Fitting a nanobody to a GntR family regulator

How does a binder cover a greasy patch that has charges around its edge? Nonpolar side chains favor being buried, while charged ones give up their water reluctantly unless they get a partner in return. This site, on a GntR family transcriptional regulator from Actinomycetes, has both: leucines, isoleucines and prolines lie beside arginine, glutamine and aspartate. The structures and binding outcomes described here are all computed, not measured.

Target sequence: MSLAIRIRDEDPTPPYEQLRAQIATAIVTGQLATGTRIPPVRQLARDLGVATGTVARAYKELEQAGLVSTGRGAGTRVTGTASTTSPDPLDALAEDFVARARALGSPDEAIREAVTSQLT

Starting nanobody: QVQLQESGGGLVQPGGSLRLSCAASGFTNLFDADNWVRQAPGEGREWVSSILSYNGLPYYADSVKGRFTIARDNVKNTLYLLMDSLKSDDTAVYYCARLQGPDYGDPSYYDSWGQGTQVTVSS

Predicted complex (target, then binder):
């Protein structure tokens, strides 16, 4: 699984949205754990070869979505508990389980019963 | 938690080559930096090289550019430092270290360190 961030000029999606989406996905999938520090804006911009405004906007949107937070002098950290499109870790596990169970041909009622039986 | 173990050090003549390895356990996240740092006797730690997860690119101190190559094998979870054209000034204990956060050029922020492997360049 690739860990690299890729910003593609030929993609009609603006660079800041490409960056925002890739970081958001990394947070939601657990590639960036809650509490992890992320690079300062200038550092990431230099390392990715993009404008500082691109990174700044992506970080601002991540913060507005509750995925990261910035403290004075503390830098920017992953919070991982956004109320927007970020799923609860339990919800993410459930989604993965249901998808795999359906791929095995299990009907929805069997899936419910399997989970219920583990809880008793 | 990441555990790091260096190997591959030894005695080599000037102009010689060595390959250092750093076996890592644990997971790499998007913003990790993997680093080589060295410490010569009686001196402070000197940053040597880094490779960043999020761009996949290597970075080198001026003193080693063109002679050293950092590489990472994500399948084996192993960091390498290929050292060519070694000089007596390269004699040091070499450490691999991981940074989970900013400032990969400042070793005081590194979260995990290996035990070190000795490299000695002497005739």
């Amino acid at each position: 699984m690739s860990l690299a961030i890729r910003i593609r000029d030929e993609d009609p999606t603006p660079p800041y949205e490409q960056l925002r989406a890739q970081i958001a996905t990394a947070i939601v999938t657990g590639q960036l754990a809650t509490g992890t520090r992320i690079p300062p804006v200038r550092q990431l911009a230099r390392d990715l070869g993009v404008a500082t405004g691109t990174v700044a906007r992506a970080y601002k949107e991540l913060e507005q979505a509750g995925l990261v937070s910035t403290g004075r002098g503390a830098g920017t950290r992953v919070t991982g508990t956004a109320s927007t499109t970020s799923p609860d870790p339990l919800d993410a596990l459930a989604e993965d389980f249901v998808a795999r169970a359906r791929a095995l041909g299990s009907p929805d009622e069997a899936i419910r019963e399997a989970v219920t039986s583990q809880l008793t | 938690q990441v555990q790091l173990q260096e190997s591959g050090g030894g005695l080599v003549q000037p102009g010689g080559s060595l390959r250092l390895s750093c076996a890592a356990s644990g997971f790499t996240n998007l913003f990790d930096a993997d680093n080589w740092v060295r410490q010569a006797p009686g001196e402070g730690r000197e940053w040597v090289s880094s490779i960043l997860s999020y761009n996949g690119l290597p970075y080198y101190a001026d003193s080693v550019k063109g002679r050293f190559t950092i590489a990472r094998d994500n399948v084996k979870n192993t960091l390498y430092l290929l050292m060519d054209s070694l000089k007596s000034d390269d004699t040091a204990v070499y450490y691999c270290a991981r940074l989970q956060g900013p400032d990969y050029g400042d070793p005081s922020y590194y979260d995990s360190w290996g035990q070190g492997t000795q490299v000695t360049v002497s005739s």

Residues are numbered sequentially along each chain, without an antibody numbering scheme. In the starting model, the binder's CDR1 loop lays Thr28, Leu30 and Phe31 on a nonpolar surface that includes target Leu3, Ile5, Leu32 and Ile38. From CDR2, Tyr54 spans target Ile5, Pro39, Leu44 and Asp47, while Pro102 of CDR3 rests on target Arg37, Pro39 and Pro40. Each mutant is built on the best design so far, and its changes are kept only if it ranks higher.

Relative to the starting design, Gly101Asp with Asp103Leu makes the nanobody a poorer predicted binder. In CDR3, Gly101 only grazes target Arg37 and Asp103 has no steady partner, yet the mutant cannot be placed reliably on the target. An acid near an arginine looks attractive on paper, but either change could be disturbing the loop.

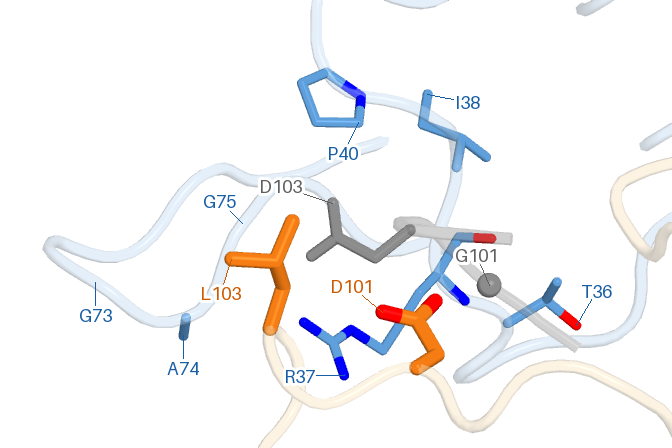
Gly101Asp and Asp103Leu are overlaid on the earlier pose near target Arg37, Ile38 and Pro40, with old side chains gray, new ones orange and target residues blue. Only one of the repeated predictions is pictured each time, with dashes for its possible hydrogen bonds; the discussion ignores those that don't recur across predictions.

If you make Gly101Ser alone, predicted binding goes down. The light touch on target Arg37 again gives way to an uncertain binding mode. Since even serine is unwelcome, the loop probably needs glycine's small size or its unusual backbone freedom here.

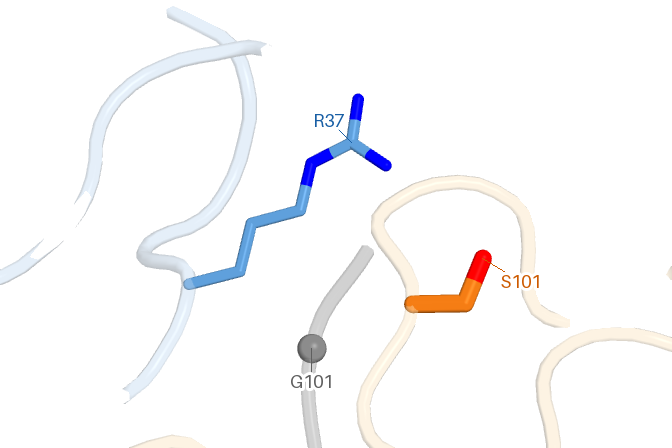
Gly101Ser is shown beside target Arg37.

Against the target, the Tyr54Arg mutant is predicted to perform worse than the starting design. The tyrosine packs against target Ile5, Pro39 and Leu44, hydrogen bonds to Asp47, and pairs its backbone with that of Ile5. With arginine, no dependable complex emerges. It could in principle pair with Asp47, but its charge likely sits badly among the nonpolar neighbors.

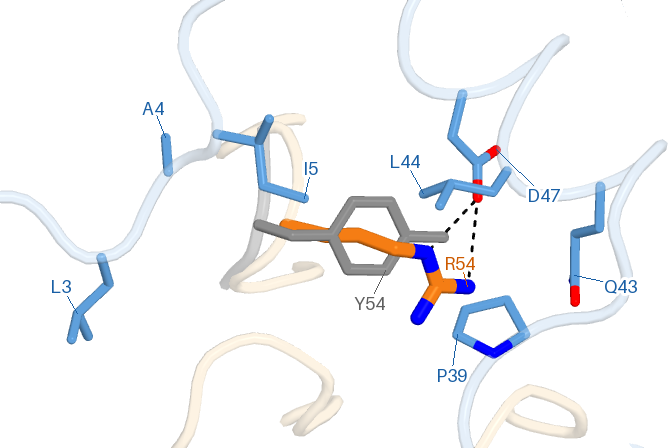
Tyr54Arg is shown among target Ile5, Pro39, Leu44 and Asp47.

The mutant combining Leu30Ile and Asn55Ile performs worse than the starting design in the predictions. Binder Leu30 originally lies against target Leu3, Ile5 and Leu32, and Asn55 hydrogen bonds to the backbone of target Asp47. The mutant has no clear placement. Isoleucine branches closer to the backbone than leucine and lacks asparagine's amide, so either change might be responsible.

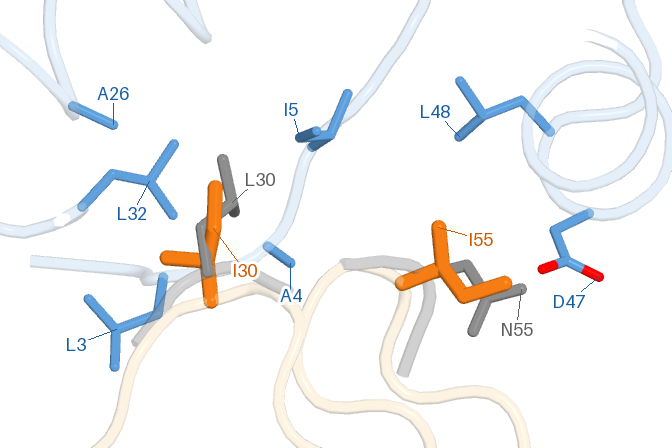
Leu30Ile and Asn55Ile are shown with target Leu3, Ile5, Leu32 and Asp47.

Pro102Gly makes predicted binding much stronger. The proline's packing against target Arg37, Pro39 and Pro40 is replaced by a hydrogen bond from the glycine backbone to target Gln43. Further along CDR3, target Arg37 gains a hydrogen bond with the backbone of binder Tyr109 and a salt bridge with Asp111. Removing the rigid ring plausibly lets the loop settle where these bonds can form. Gly102 is carried forward.

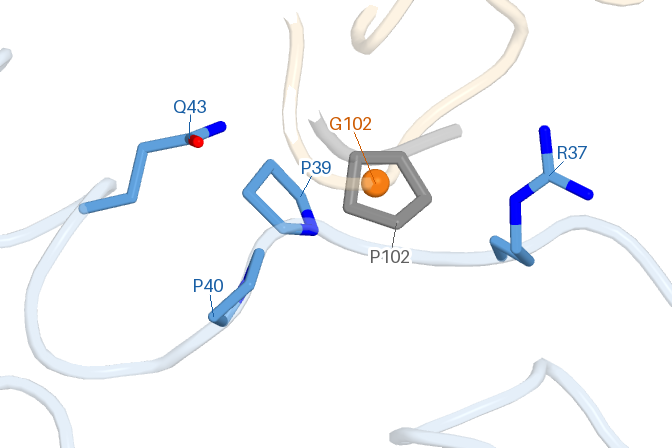
Pro102Gly is shown with target Arg37, Pro39, Pro40 and Gln43.

Compared with the best design so far, Tyr104Ile is expected to give a poorer binder. This CDR3 tyrosine lies against target Gln43 and Asp47 and hydrogen bonds to the latter, whereas isoleucine only brushes Gln43. New contacts with target Gln31 and Arg37 appear elsewhere, and binder Thr28 leaves target Leu3. This polar stretch of helix seems to suit a long ring tipped with a hydroxyl.

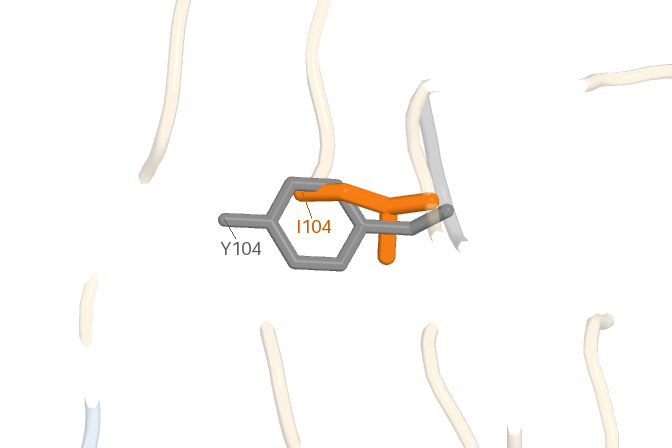
Tyr104Ile is shown with the old binder laid onto the new pose.

Make Leu99Glu in CDR3, and computed binding goes down. The leucine hardly reaches target Arg37, while the glutamate forms a salt bridge with it, and CDR1 adds hydrogen bonds to the target backbone at Gln31 and Ala33. These gains do not explain the decline. One possibility is that stripping water from the carboxylate costs more than the bridge repays.

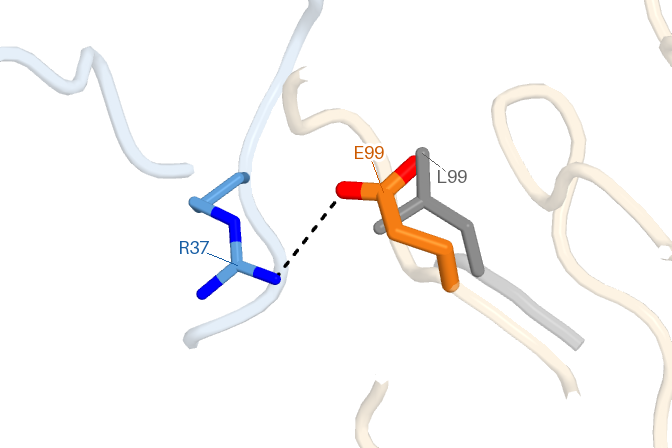
Leu99Glu is shown next to target Arg37.

Against the target, the Leu52Phe mutant is modelled as performing worse than the best design so far. Leu52, in CDR2, rests on target Asp47, but phenylalanine merely skims target Gln43. Although binder Tyr59 takes up packing against Asp47, Tyr104 loses its hydrogen bond there, and Tyr54 trades target Pro39 for Leu48. The larger ring may be nudging its neighbors out of place.

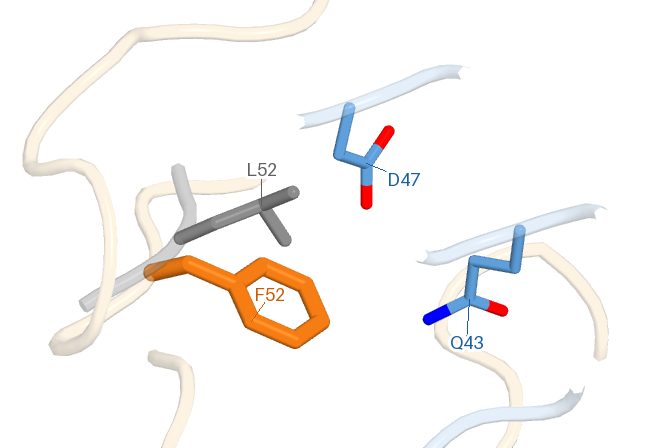
Leu52Phe is shown near target Gln43 and Asp47.

The mutant carrying Leu99Asp and Gly102Tyr performs far worse in the predictions than the best design so far. Beforehand, Leu99 grazes target Arg37 and the Gly102 backbone bonds to target Gln43. Afterward, the model finds no convincing way to dock. A bulky ring could crowd the loop, and an acid at 99 has already fared poorly, so both may contribute.

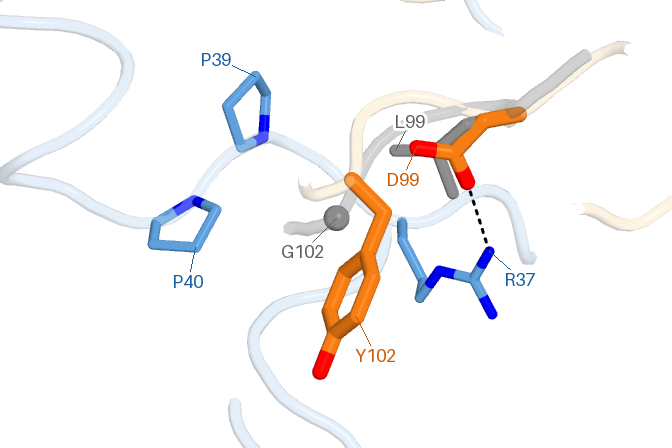
Leu99Asp and Gly102Tyr are shown with target Arg37, Pro39 and Pro40.

Together, Ser53Gly and Tyr54Met make predicted binding stronger. Binder position 53 stays at the fringe, near target Leu3. Methionine gives up the tyrosine's hydrogen bonds and lays its flexible, nonpolar chain against target Leu44, Asp47 and Leu48. Binder Leu30 gains a backbone pairing with target Gln31, Gly102 switches from target Gln43 to the backbone of Arg37, and Asp103 settles on target Pro40. The glycine may permit this reseating, but neither change is tested alone. Both are carried forward.

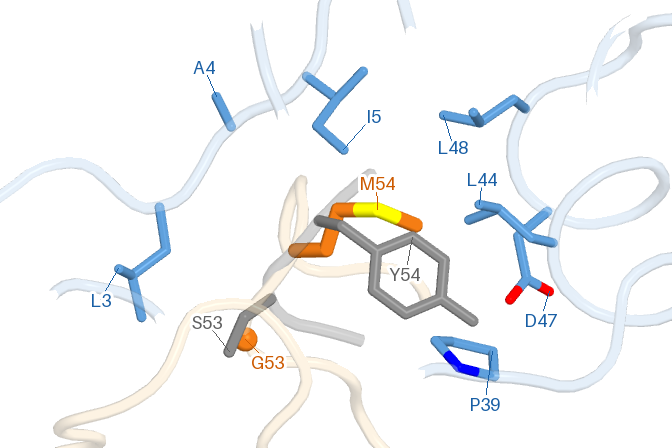
Ser53Gly and Tyr54Met are shown with target Leu3, Ile5, Leu44, Asp47 and Leu48.

Relative to the best design so far, Asn29Leu with Gly101Phe makes a far poorer predicted binder. Asn29, in CDR1, hydrogen bonds to the backbone of target Ala33, and Gly101 lightly touches target Thr36 and Arg37. The mutant's position on the target is unresolved. Leucine's side chain cannot make that bond, and phenylalanine is probably hard to accommodate where even serine fares badly.

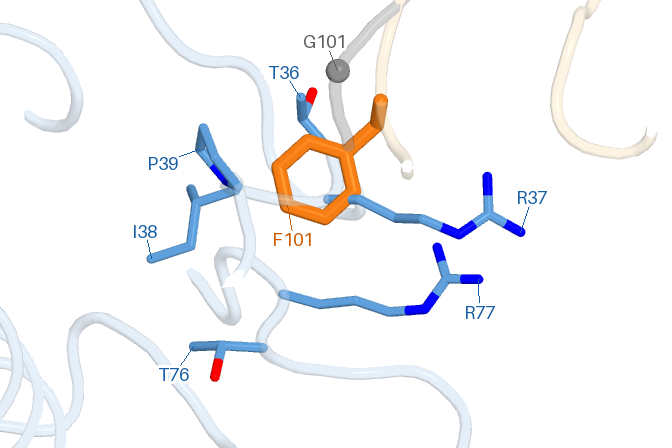
Gly101Phe is overlaid on the earlier pose near target Thr36, Arg37, Ile38 and Pro39.

If you make Gly102Ser, predicted binding drops sharply. The glycine hydrogen bonds to target Arg37 backbone to backbone, and the serine version yields no trustworthy complex. Serine has the same backbone bonding groups, which suggests that this close approach depends on the space or the backbone angles that glycine allows.

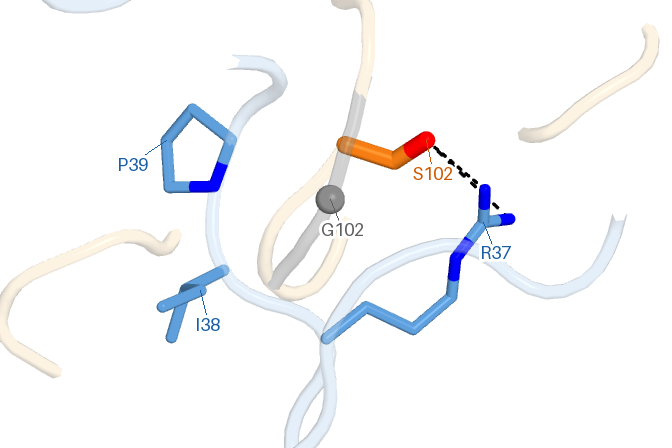
Gly102Ser is shown beside target Arg37, Ile38 and Pro39.

The mutant with Asn55Phe and Tyr59Arg is expected to perform far worse than the best design so far. Of these CDR2 residues, Asn55 now has no consistent contact, while Tyr59 lies against target Asp47 and hydrogen bonds to it. No reliable arrangement is found for the mutant. Losing the tyrosine is a plausible cause, though added bulk at 55 could matter too.

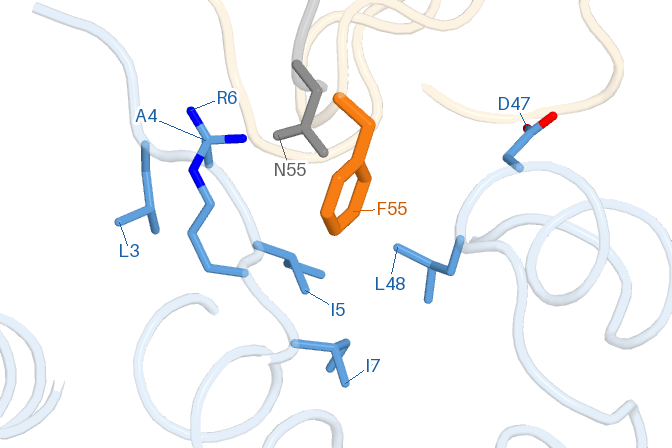
Asn55Phe is shown near target Leu3 through Ile7, Asp47 and Leu48.

The mutant with Met54Tyr and Gly105Thr performs better in the predictions than the best design so far. Back at 54, tyrosine covers target Ala4 and Ile5 as well as Leu44 and Leu48, and the backbone bond with Ile5 returns. Binder Leu30 also reaches target Ala26. Position 105, in CDR3, only brushes target Gln43 either way. The contacts point toward the broad ring, but threonine could help by shaping its loop, so the credit stays with the pair. Both are kept.

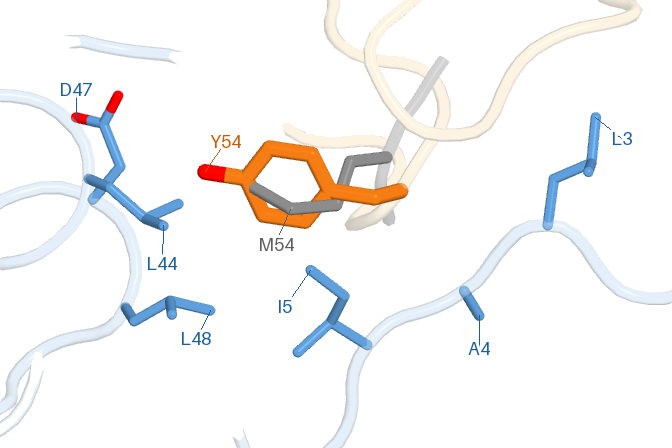
Met54Tyr is shown among target Ala4, Ile5, Leu44 and Leu48.

Compared with that design, Tyr104Asn with Tyr109Met gives a poorer predicted binder. Asparagine hydrogen bonds to target Gln43 but loses the tyrosine's packing and its bond to Asp47. Methionine at 109 still lies against target Arg37 and adds a backbone hydrogen bond. Binder Leu52 and Tyr54 pick up contacts with Asp47 as Tyr59 loses its packing there. The shorter side chain at 104 looks the likelier cost.

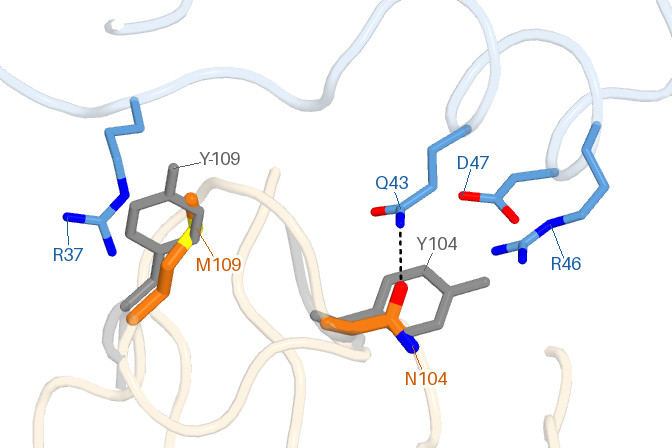
Tyr104Asn and Tyr109Met are shown with target Arg37, Gln43, Arg46 and Asp47.

Make Phe31Leu, and computed binding falls steeply. The phenylalanine nestles among target Ile5, Ile23, Leu32, Ile38, Pro39 and Leu44, and leucine no longer reaches Ile5, Ile23 or Leu44. Binder Leu30 also slips off target Ala26, and new CDR2 hydrogen bonds to target Asp47 do not compensate. Both side chains are nonpolar, so the difference probably lies in how fully they fill the pocket.

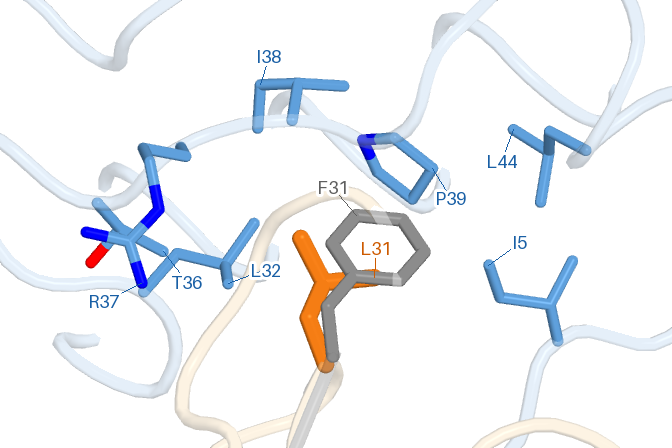
Phe31Leu is shown among target Ile5, Leu32, Ile38, Pro39 and Leu44.

Against the target, the mutant with Tyr54Phe and Tyr104Arg is predicted to perform far worse than the best design so far. Phenylalanine preserves the contacts at 54. Arginine at 104 forms a salt bridge with target Asp47 and still engages Gln43, but it brings its positive charge close to target Arg46. Binder Asp103 also loses a hydrogen bond to Gln43. Repulsion is a reasonable suspect, although the missing hydroxyl at 54 cannot be ruled out.

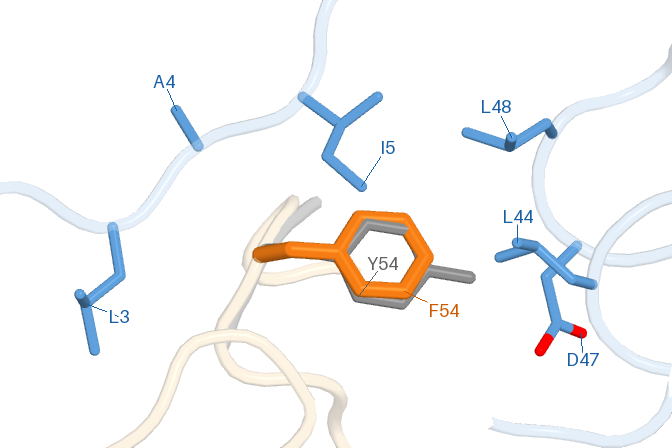
Tyr54Phe is shown with target Ala4, Ile5, Leu44 and Leu48.

The mutant pairing Leu30Ile with Leu52Glu performs far worse in the predictions than the best design so far. Isoleucine keeps the backbone bond with target Gln31 but loses touch with Ala4 and Ala26. At 52, a leucine that grazes target Asp47 becomes a negative charge beside it, and binder Tyr54 loses its backbone bond to target Ile5. Charge repulsion and looser packing may both contribute.

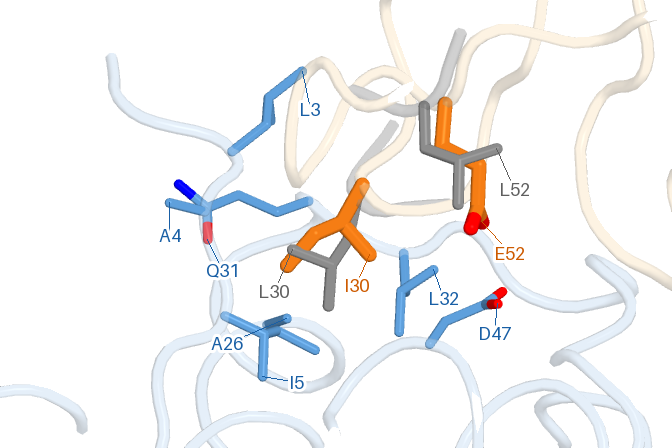
Leu30Ile and Leu52Glu are shown with target Ala4, Ile5, Ala26, Gln31 and Asp47.

The best design overall differs from the start by Ser53Gly, Pro102Gly and Gly105Thr. It is predicted to bind far better than the starting nanobody, and its interface is modelled with confidence.

Final sequence: QVQLQESGGGLVQPGGSLRLSCAASGFTNLFDADNWVRQAPGEGREWVSSILGYNGLPYYADSVKGRFTIARDNVKNTLYLLMDSLKSDDTAVYYCARLQGGDYTDPSYYDSWGQGTQVTVSS

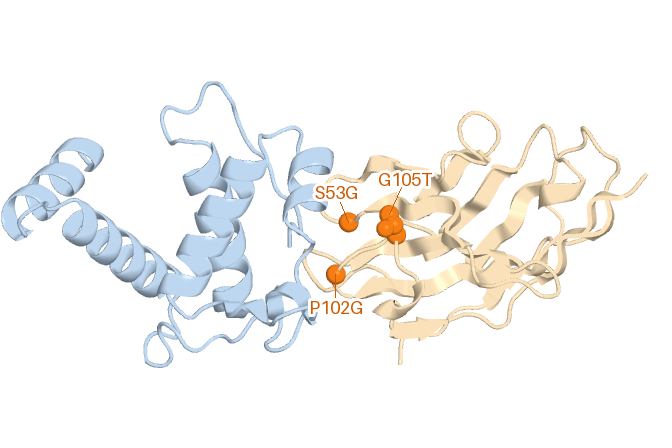
The whole final complex shows the target in pale blue and the binder in pale orange, with side chains that differ from the start as orange spheres.

For this target, the predictions favor a well filled nonpolar center. The clearest case is binder Phe31, whose ring reaches target Ile5, Ile23 and Leu44 where leucine falls short. Leu30 and Tyr54 extend that packing and pair their backbones with target Gln31 and Ile5. Methionine also appears workable at 54, at least alongside Gly53.

In CDR3, the predictions favor glycine at both 101 and 102, where the binder's backbone passes close to target Arg37. Around the polar rim they favor tyrosines, with Tyr104 on target Gln43 and Asp47, Tyr59 on Asp47 and Tyr109 on Arg37, though only Tyr104 is tested alone. Binder Asp103 adds contacts with target Pro40 and Gln43, while Gly53 and Thr105 are supported only as members of paired changes.

The predictions argue against shrinking the side chain at 31, adding one at 101 or 102, or putting a bulky ring at 52. They also discourage new charges at 52, 54, 99 and 104, with the evidence at 52 and 104 coming from double mutants. On this surface, even mutants that gain a salt bridge through a new charged side chain are predicted to bind less well than the designs they come from.